# Fitting a minibinder to a HicA toxin

How can a binder cover small nonpolar patches while satisfying the histidines, positive charges and exposed backbone around them? That is the problem posed by this site on a type II toxin-antitoxin system HicA family toxin from Actinomycetes. All structures and binding outcomes here are predictions, with no experimental measurements behind them.

Target: MKARDFLKVLRVAGWTPGRTVGSHTKWQCPGDIHTVPVPDGHRMISPGVIRSVTARIDGCDCSTDPKDKKEASK

Starting 90-residue minibinder: GNEKEIEVKGVIFYYDVDEPYLDIEMPKKYAKKVKKIAKKFAKKHDIDIEIEDNKIALDMFGKKGKYSKKDVIKLRKEIIKKVKKIIKKQ

Modelled complex:
Amino acid sequence: MKARDFLKVLRVAGWTPGRTVGSHTKWQCPGDIHTVPVPDGHRMISPGVIRSVTARIDGCDCSTDPKDKKEASK
Amino acid sequence: GNEKEIEVKGVIFYYDVDEPYLDIEMPKKYAKKVKKIAKKFAKKHDIDIEIEDNKIALDMFGKKGKYSKKDVIKLRKEIIKKVKKIIKKQ
Repeated sequence: MKARDFLKVLRVAGWTPGRTVGSHTKWQCPGDIHTVPVPDGHRMISPGVIRSVTARIDGCDCSTDPKDKKEASK
Repeated sequence: GNEKEIEVKGVIFYYDVDEPYLDIEMPKKYAKKVKKIAKKFAKKHDIDIEIEDNKIALDMFGKKGKYSKKDVIKLRKEIIKKVKKIIKKQ
């Protein structure tokens, strides 16, 4: 998958890019609690990385929705 | 901090101590040997690999994200050691 297309997936999910080291950028979840490294310094991203990062996106409950932030206070 | 850059004979290793990856950049003279080692290592340990020009990305999430931080540290040390051995062998 092209890195450009996968980065759109991250942005649509509310994730934001942080620091870059080598060819990896540390992306942050909407709540700034979780991070995931993405090799966006390459033109293509391997299917295994896509699956692993997507699983982290799907597993993240941290959104800017006020309802979700109430969950963190339990 | 946690960001590391290690250079040995023009081969550069980039990583963050706490993240499941290693980037390798190398000059043309080591490219063939380093790529071969990285591909073999990635296949053996089920690591995701992407190669573009003289850059290699190794992503060590593992099957279903099973690699722990401890596993990543061990794997990263192992591949760096293998690459260092080959490029120092003259």

Each candidate modifies the running best. Replacements are always in the binder, and their contact partners belong to the target.

## The central strands and neighboring loops

Problem: Binder Glu19 contacts target Lys26, Thr35 and Pro37; Asp48 touches Gly48 and Val49; Asp59 hydrogen-bonds to His24 and touches Pro39 and Val49. Do E19A, D48F and D59Y leave the target bound more firmly?

Solution: No, far less firmly in the prediction, so the start stays. No reliable binding arrangement emerges. Lost polar bonds or added bulk could be responsible, but the replacements cannot be judged separately.

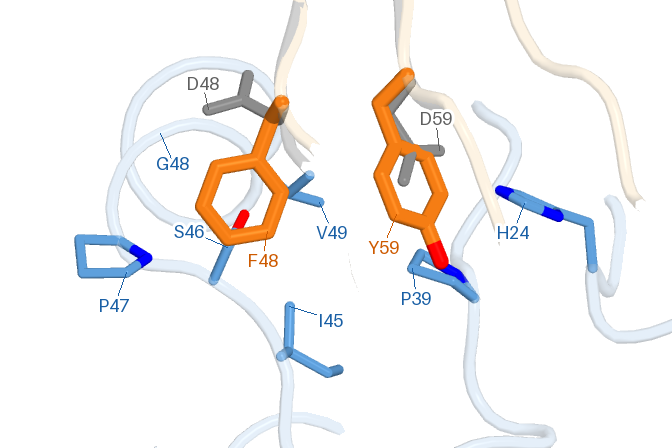
D59Y and D48F are overlaid on the earlier pose near target His24, Gly48 and Val49, with old side chains gray, new ones orange and target residues blue. Here and below, any dashes link polar atoms that lie close in one sampled model; the description keeps to bonds found in a majority of the models.

Problem: On strand 3, binder Tyr21 rests against target His24 and Pro37, while Glu25 has no steady partner. What do Y21F and E25H do to affinity?

Solution: They raise predicted affinity and are carried forward. Phe21 additionally reaches target Val21, while His25 touches Gly22 and hydrogen-bonds to Ser23. Target Lys26 trades its salt bridge with binder Glu19 for one with Glu3. Better nonpolar packing, the new bond or both may help.

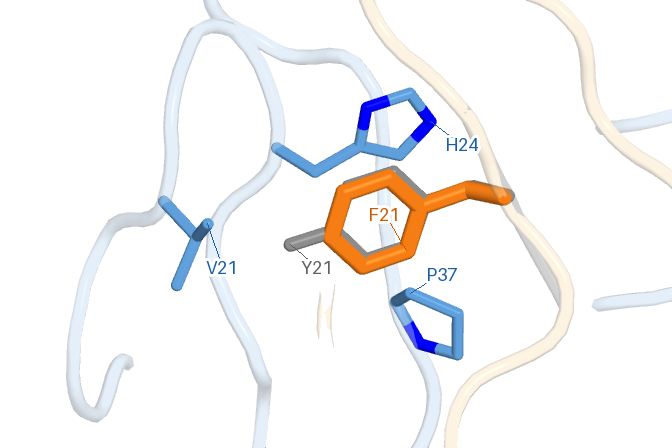
Y21F is shown with target Val21, His24 and Pro37.

Problem: Binder Glu19, in a loop, still touches target Lys26 and Pro37 and hydrogen-bonds to Thr35. Is E19Y enhancing, neutral or detrimental?

Solution: Enhancing for computed affinity, so it joins the running best. Tyrosine preserves those contacts and also packs against Thr35. Its ring probably covers more surface while its hydroxyl maintains hydrogen bonding.

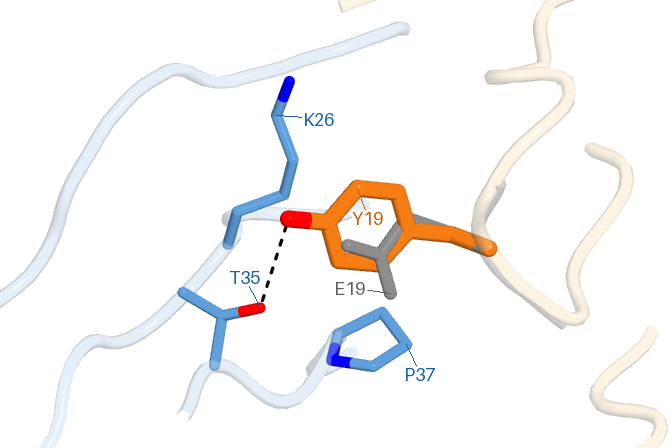
E19Y is shown with target Lys26, Thr35 and Pro37.

## The margins of the interface

Problem: Binder loop residue Met60 makes no lasting target contact. Does M60F give a firmer hold?

Solution: No, the modelled hold is weaker, and methionine stays. Phenylalanine finds no steady partner either, so contacts do not explain the loss.

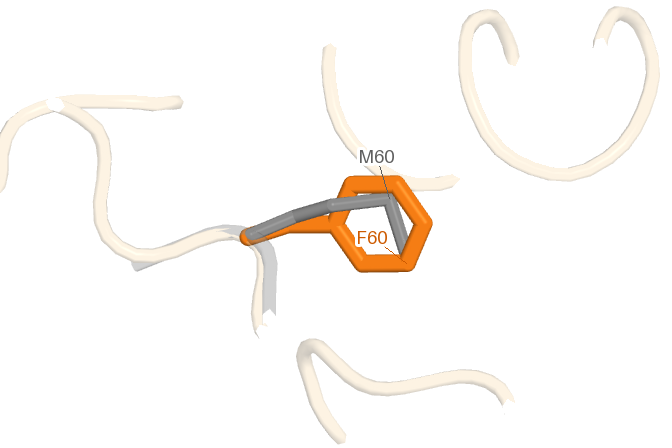
M60F is shown with no target residue close enough to draw.

Problem: Binder Lys4, on strand 1, only grazes target Val21. What does K4R do to affinity?

Solution: It leaves predicted affinity about the same and is not kept. Arginine has no steady contact and preserves the charge, which may explain the tolerance.

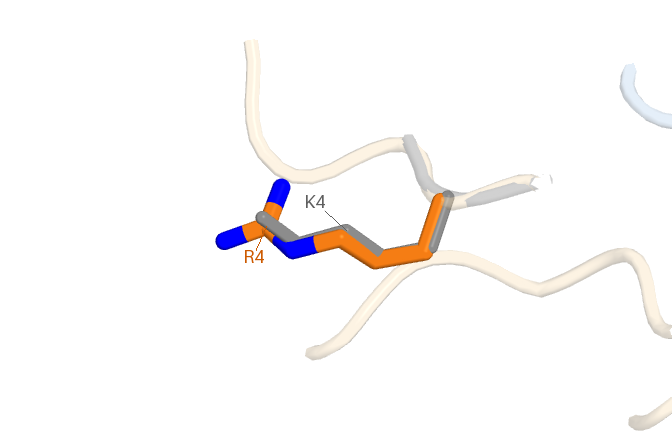
K4R is shown without any nearby target residue.

## The sheet facing the target's histidines

Problem: Binder Ala57, on strand 5, packs against target His42. Classify A57G: enhancing, neutral or detrimental?

Solution: Detrimental to predicted binding, so alanine stays. Glycine's backbone and binder Asp23 gain hydrogen bonds to target His42, but the methyl packing disappears. That loss, or a more flexible strand, may outweigh the gains.

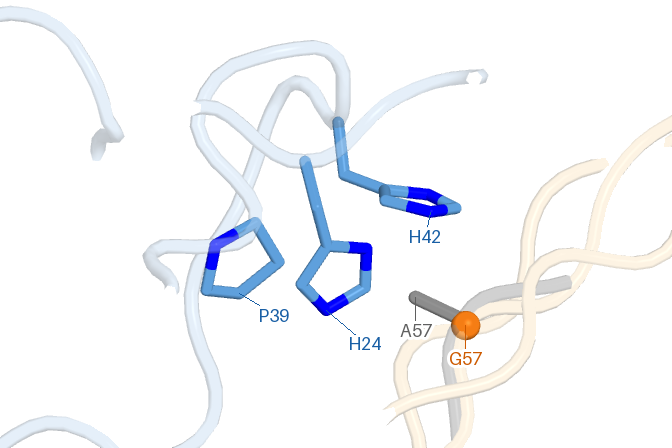
A57G is shown with target His24, Pro39 and His42.

Problem: Binder Phe21 covers target Val21, His24 and Pro37. Is the target held more firmly after F21E?

Solution: No, less firmly in the model, and phenylalanine remains. Glutamate touches only His24, and binder Tyr19 loses its bond to Thr35. A charge probably suits this largely nonpolar patch poorly.

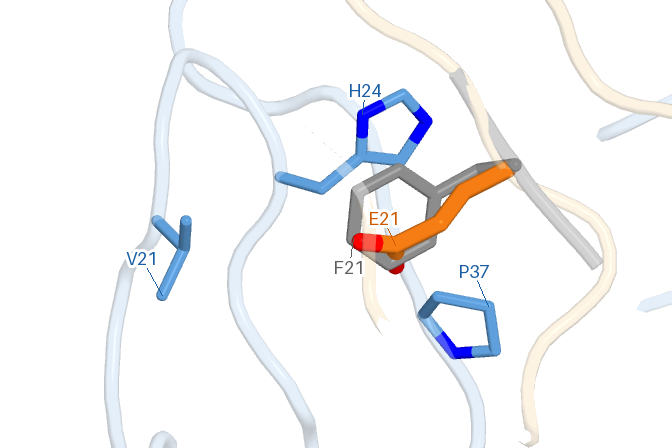
F21E is shown with target Val21, His24 and Pro37.

Problem: Binder Glu3 forms salt bridges with target Arg19 and Lys26, Glu52 bonds to Arg43's side chain and backbone, and Asp59 bonds to His24. What do E3P, E52R and D59N do to affinity?

Solution: They sharply reduce expected affinity and are dropped. No dependable complex is modelled. Proline may disturb strand 1, and arginine may repel target Arg43, but neither effect is isolated.

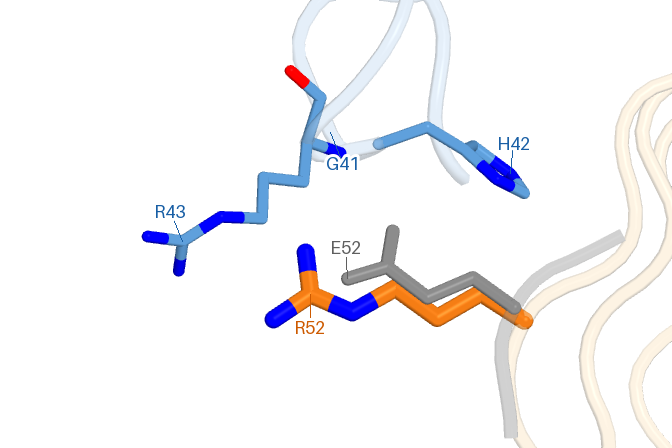
E52R is shown with target Gly41, His42 and Arg43.

Problem: Binder Tyr19 covers target Lys26, Thr35 and Pro37; Asp23 hydrogen-bonds to Ser23 and His24; Asp48 touches Gly48 and Val49. Are Y19T, D23L and D48E together enhancing, neutral or detrimental?

Solution: Strongly detrimental in the prediction, so none is kept. The binder's placement becomes uncertain. Leucine's side chain cannot make aspartate's hydrogen bonds, though losing the tyrosine ring could also matter.

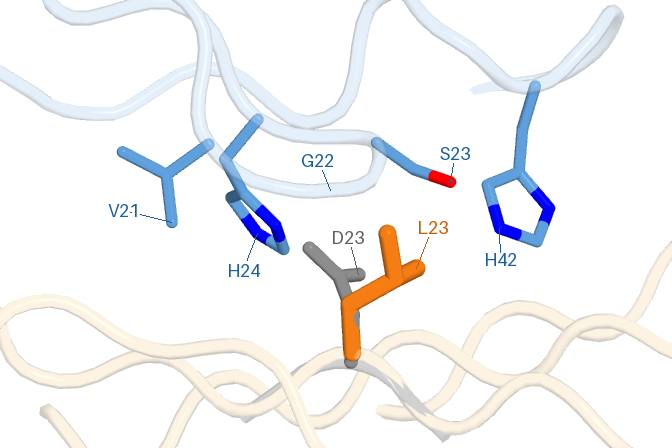
D23L is overlaid on the earlier pose near target Gly22, Ser23 and His24.

## The strands beside the target's His42 loop

Problem: Binder Glu50, on strand 4, lies against target His42 and Met44. Does E50W make binding firmer?

Solution: No, predicted binding is about as firm, and the running best stands. Tryptophan adds contact with Ser46, while binder Glu52 loses its salt bridge to Arg43. Gains and losses may cancel.

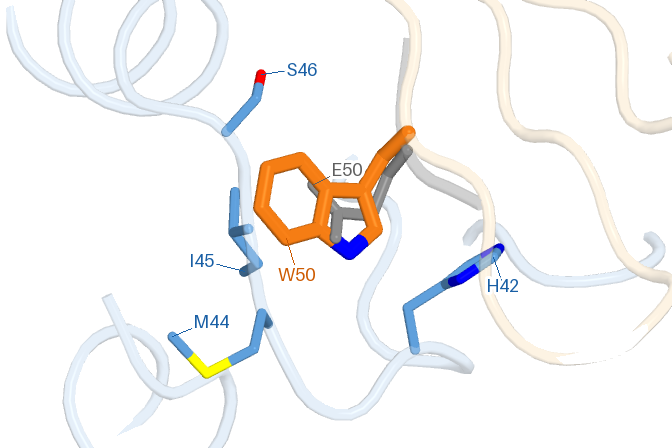
E50W is shown with target His42, Met44 and Ser46.

Problem: Binder Glu52 touches target His42 and bonds to Arg43, while Asp59 contacts His24, Pro39 and Val49. What do E52D and D59S do to affinity?

Solution: They leave computed affinity essentially alone and are not adopted. Asp52 loses the salt bridge but keeps the bond to Arg43's backbone and adds one to His42. Ser59 still bonds to His24. Preserving these hydrogen bonds may make the shorter side chains acceptable.

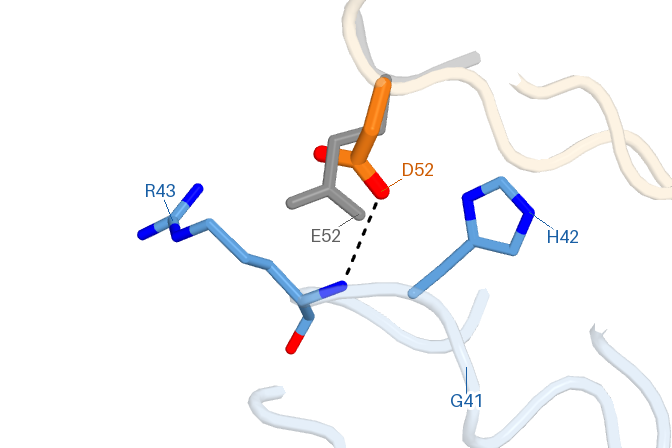
E52D is shown with target Gly41, His42 and Arg43.

Problem: Binder Phe21 covers target Val21, His24 and Pro37; Glu50 touches His42 and Met44; Lys55 touches His42 and bonds to Gly41's backbone. Classify F21T, E50T and K55T together: enhancing, neutral or detrimental?

Solution: Highly detrimental to modelled binding, and the candidate is discarded. No convincing pose appears. Threonine may be too short to preserve these contacts, though the individual effects are unknown.

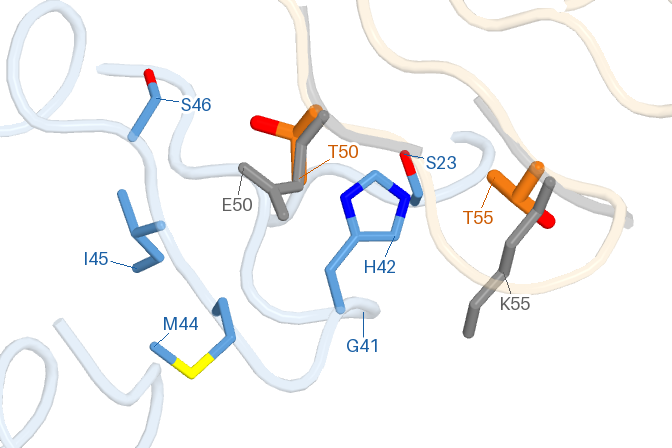
E50T and K55T are shown with target Gly41, His42 and Met44.

Problem: Binder Ala57 meets target His42, and Leu58 brushes His24. Do A57Y and L58H tighten the hold?

Solution: No, the predicted hold is much weaker, so both are dropped. Tyr57 meets His24 and Pro39 instead, His58 has no steady partner, and binder Pro20 loses contact with Pro37. The large ring may displace the target, or histidine may unsettle the binder's fold.

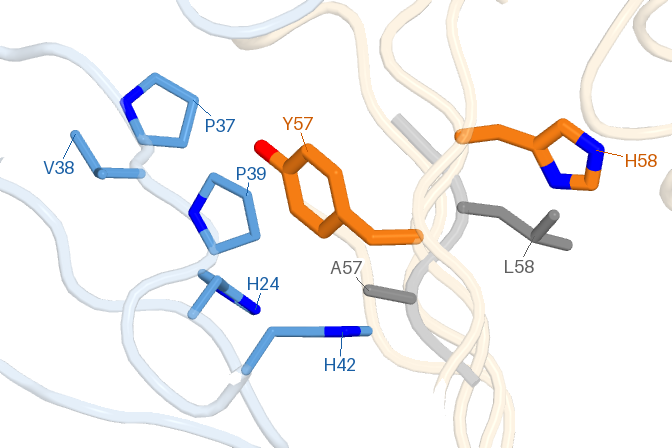
A57Y and L58H are shown with target His24, Pro39 and His42.

Problem: Binder Glu52 touches target His42 and holds Arg43 through a salt bridge and a backbone hydrogen bond. What does E52H do to affinity?

Solution: It greatly reduces predicted affinity, and glutamate stays. Histidine retains only the His42 packing, and binder Lys55 loses its bond to Gly41. Since the Asp52 candidate tolerates losing the salt bridge, the bonds to the target's backbone probably matter more.

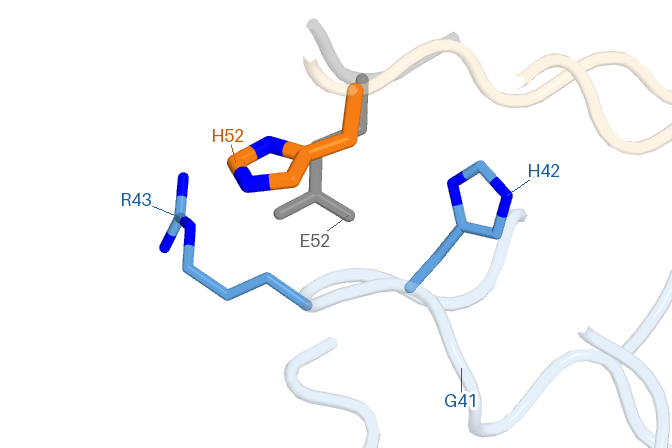
E52H is shown with target Gly41, His42 and Arg43.

Problem: Binder Glu50 rests on target His42 and Met44, while Ile86 and Lys89, in binder helix 2, lack steady target contacts. Are E50N, I86L and K89S enhancing, neutral or detrimental?

Solution: Enhancing for expected affinity, and all three are carried forward. Asn50 hydrogen-bonds to His42 and Met44's backbone. Binder Glu52 also bonds to that backbone, losing its salt bridge. The neutral amide may suit this loop, although the helix replacements, still without steady contacts, could contribute indirectly.

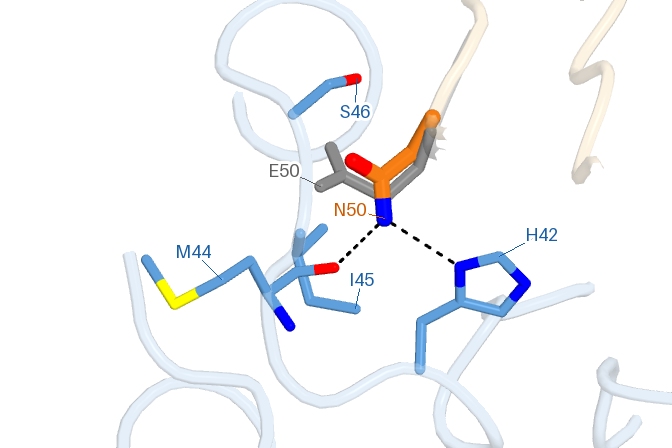
E50N is shown with target His42, Met44 and Ser46.

Problem: Binder Lys55 bonds to target Gly41's backbone, Ala57 touches His42, and loop residue Gly62 skims Ser52. Do K55A, A57L and G62N leave the target bound more firmly?

Solution: No, far less firmly as computed, so the running best stands. No trustworthy arrangement emerges. Losing lysine's bond or crowding target His42 could contribute.

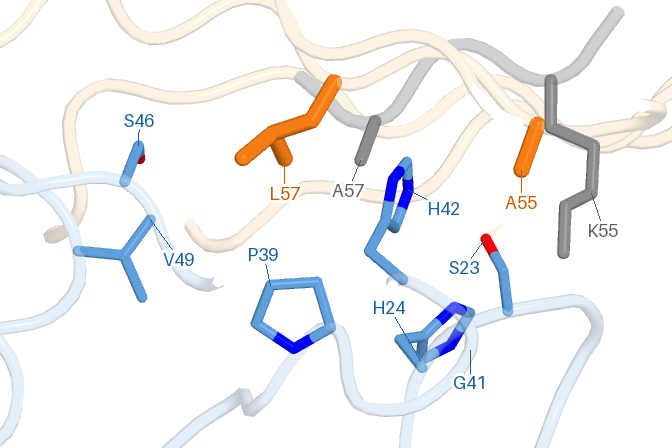
A57L and K55A are shown with target His24, Pro39, Gly41 and His42.

## The whole interface

The overall best carries E19Y, Y21F, E25H, E50N, I86L and K89S, and is predicted to bind far better than the start.

Final sequence: GNEKEIEVKGVIFYYDVDYPFLDIHMPKKYAKKVKKIAKKFAKKHDIDINIEDNKIALDMFGKKGKYSKKDVIKLRKEIIKKVKKLIKSQ

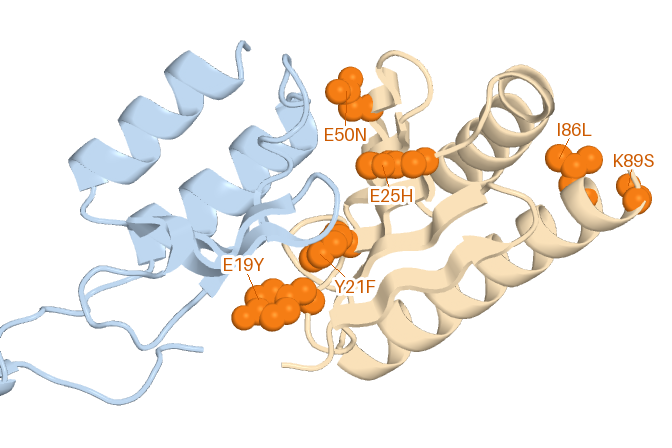
The final complex shows the target pale blue, the binder pale orange and side chains that differ from the start as orange spheres.

The predictions favor aromatic rings at binder positions 19 and 21, around target Pro37, with hydrogen-bonding side chains at 23, 25 and 59 facing target Ser23 and His24. Binder Glu3 and Asp16 supply complementary charges, and Phe61 packs against the target's helix, though none of these three is tested alone.

Along the target's His42 loop, the predictions favor bonds to the backbone: asparagine at binder position 50, a carboxylate at 52 and lysine at 55, beside a small alanine at 57. They discourage glutamate at 21, histidine at 52, glycine at 57 and phenylalanine at 60. Bulky residues at 57 and leucine at 23 also look unfavorable, although that evidence comes only from combined replacements.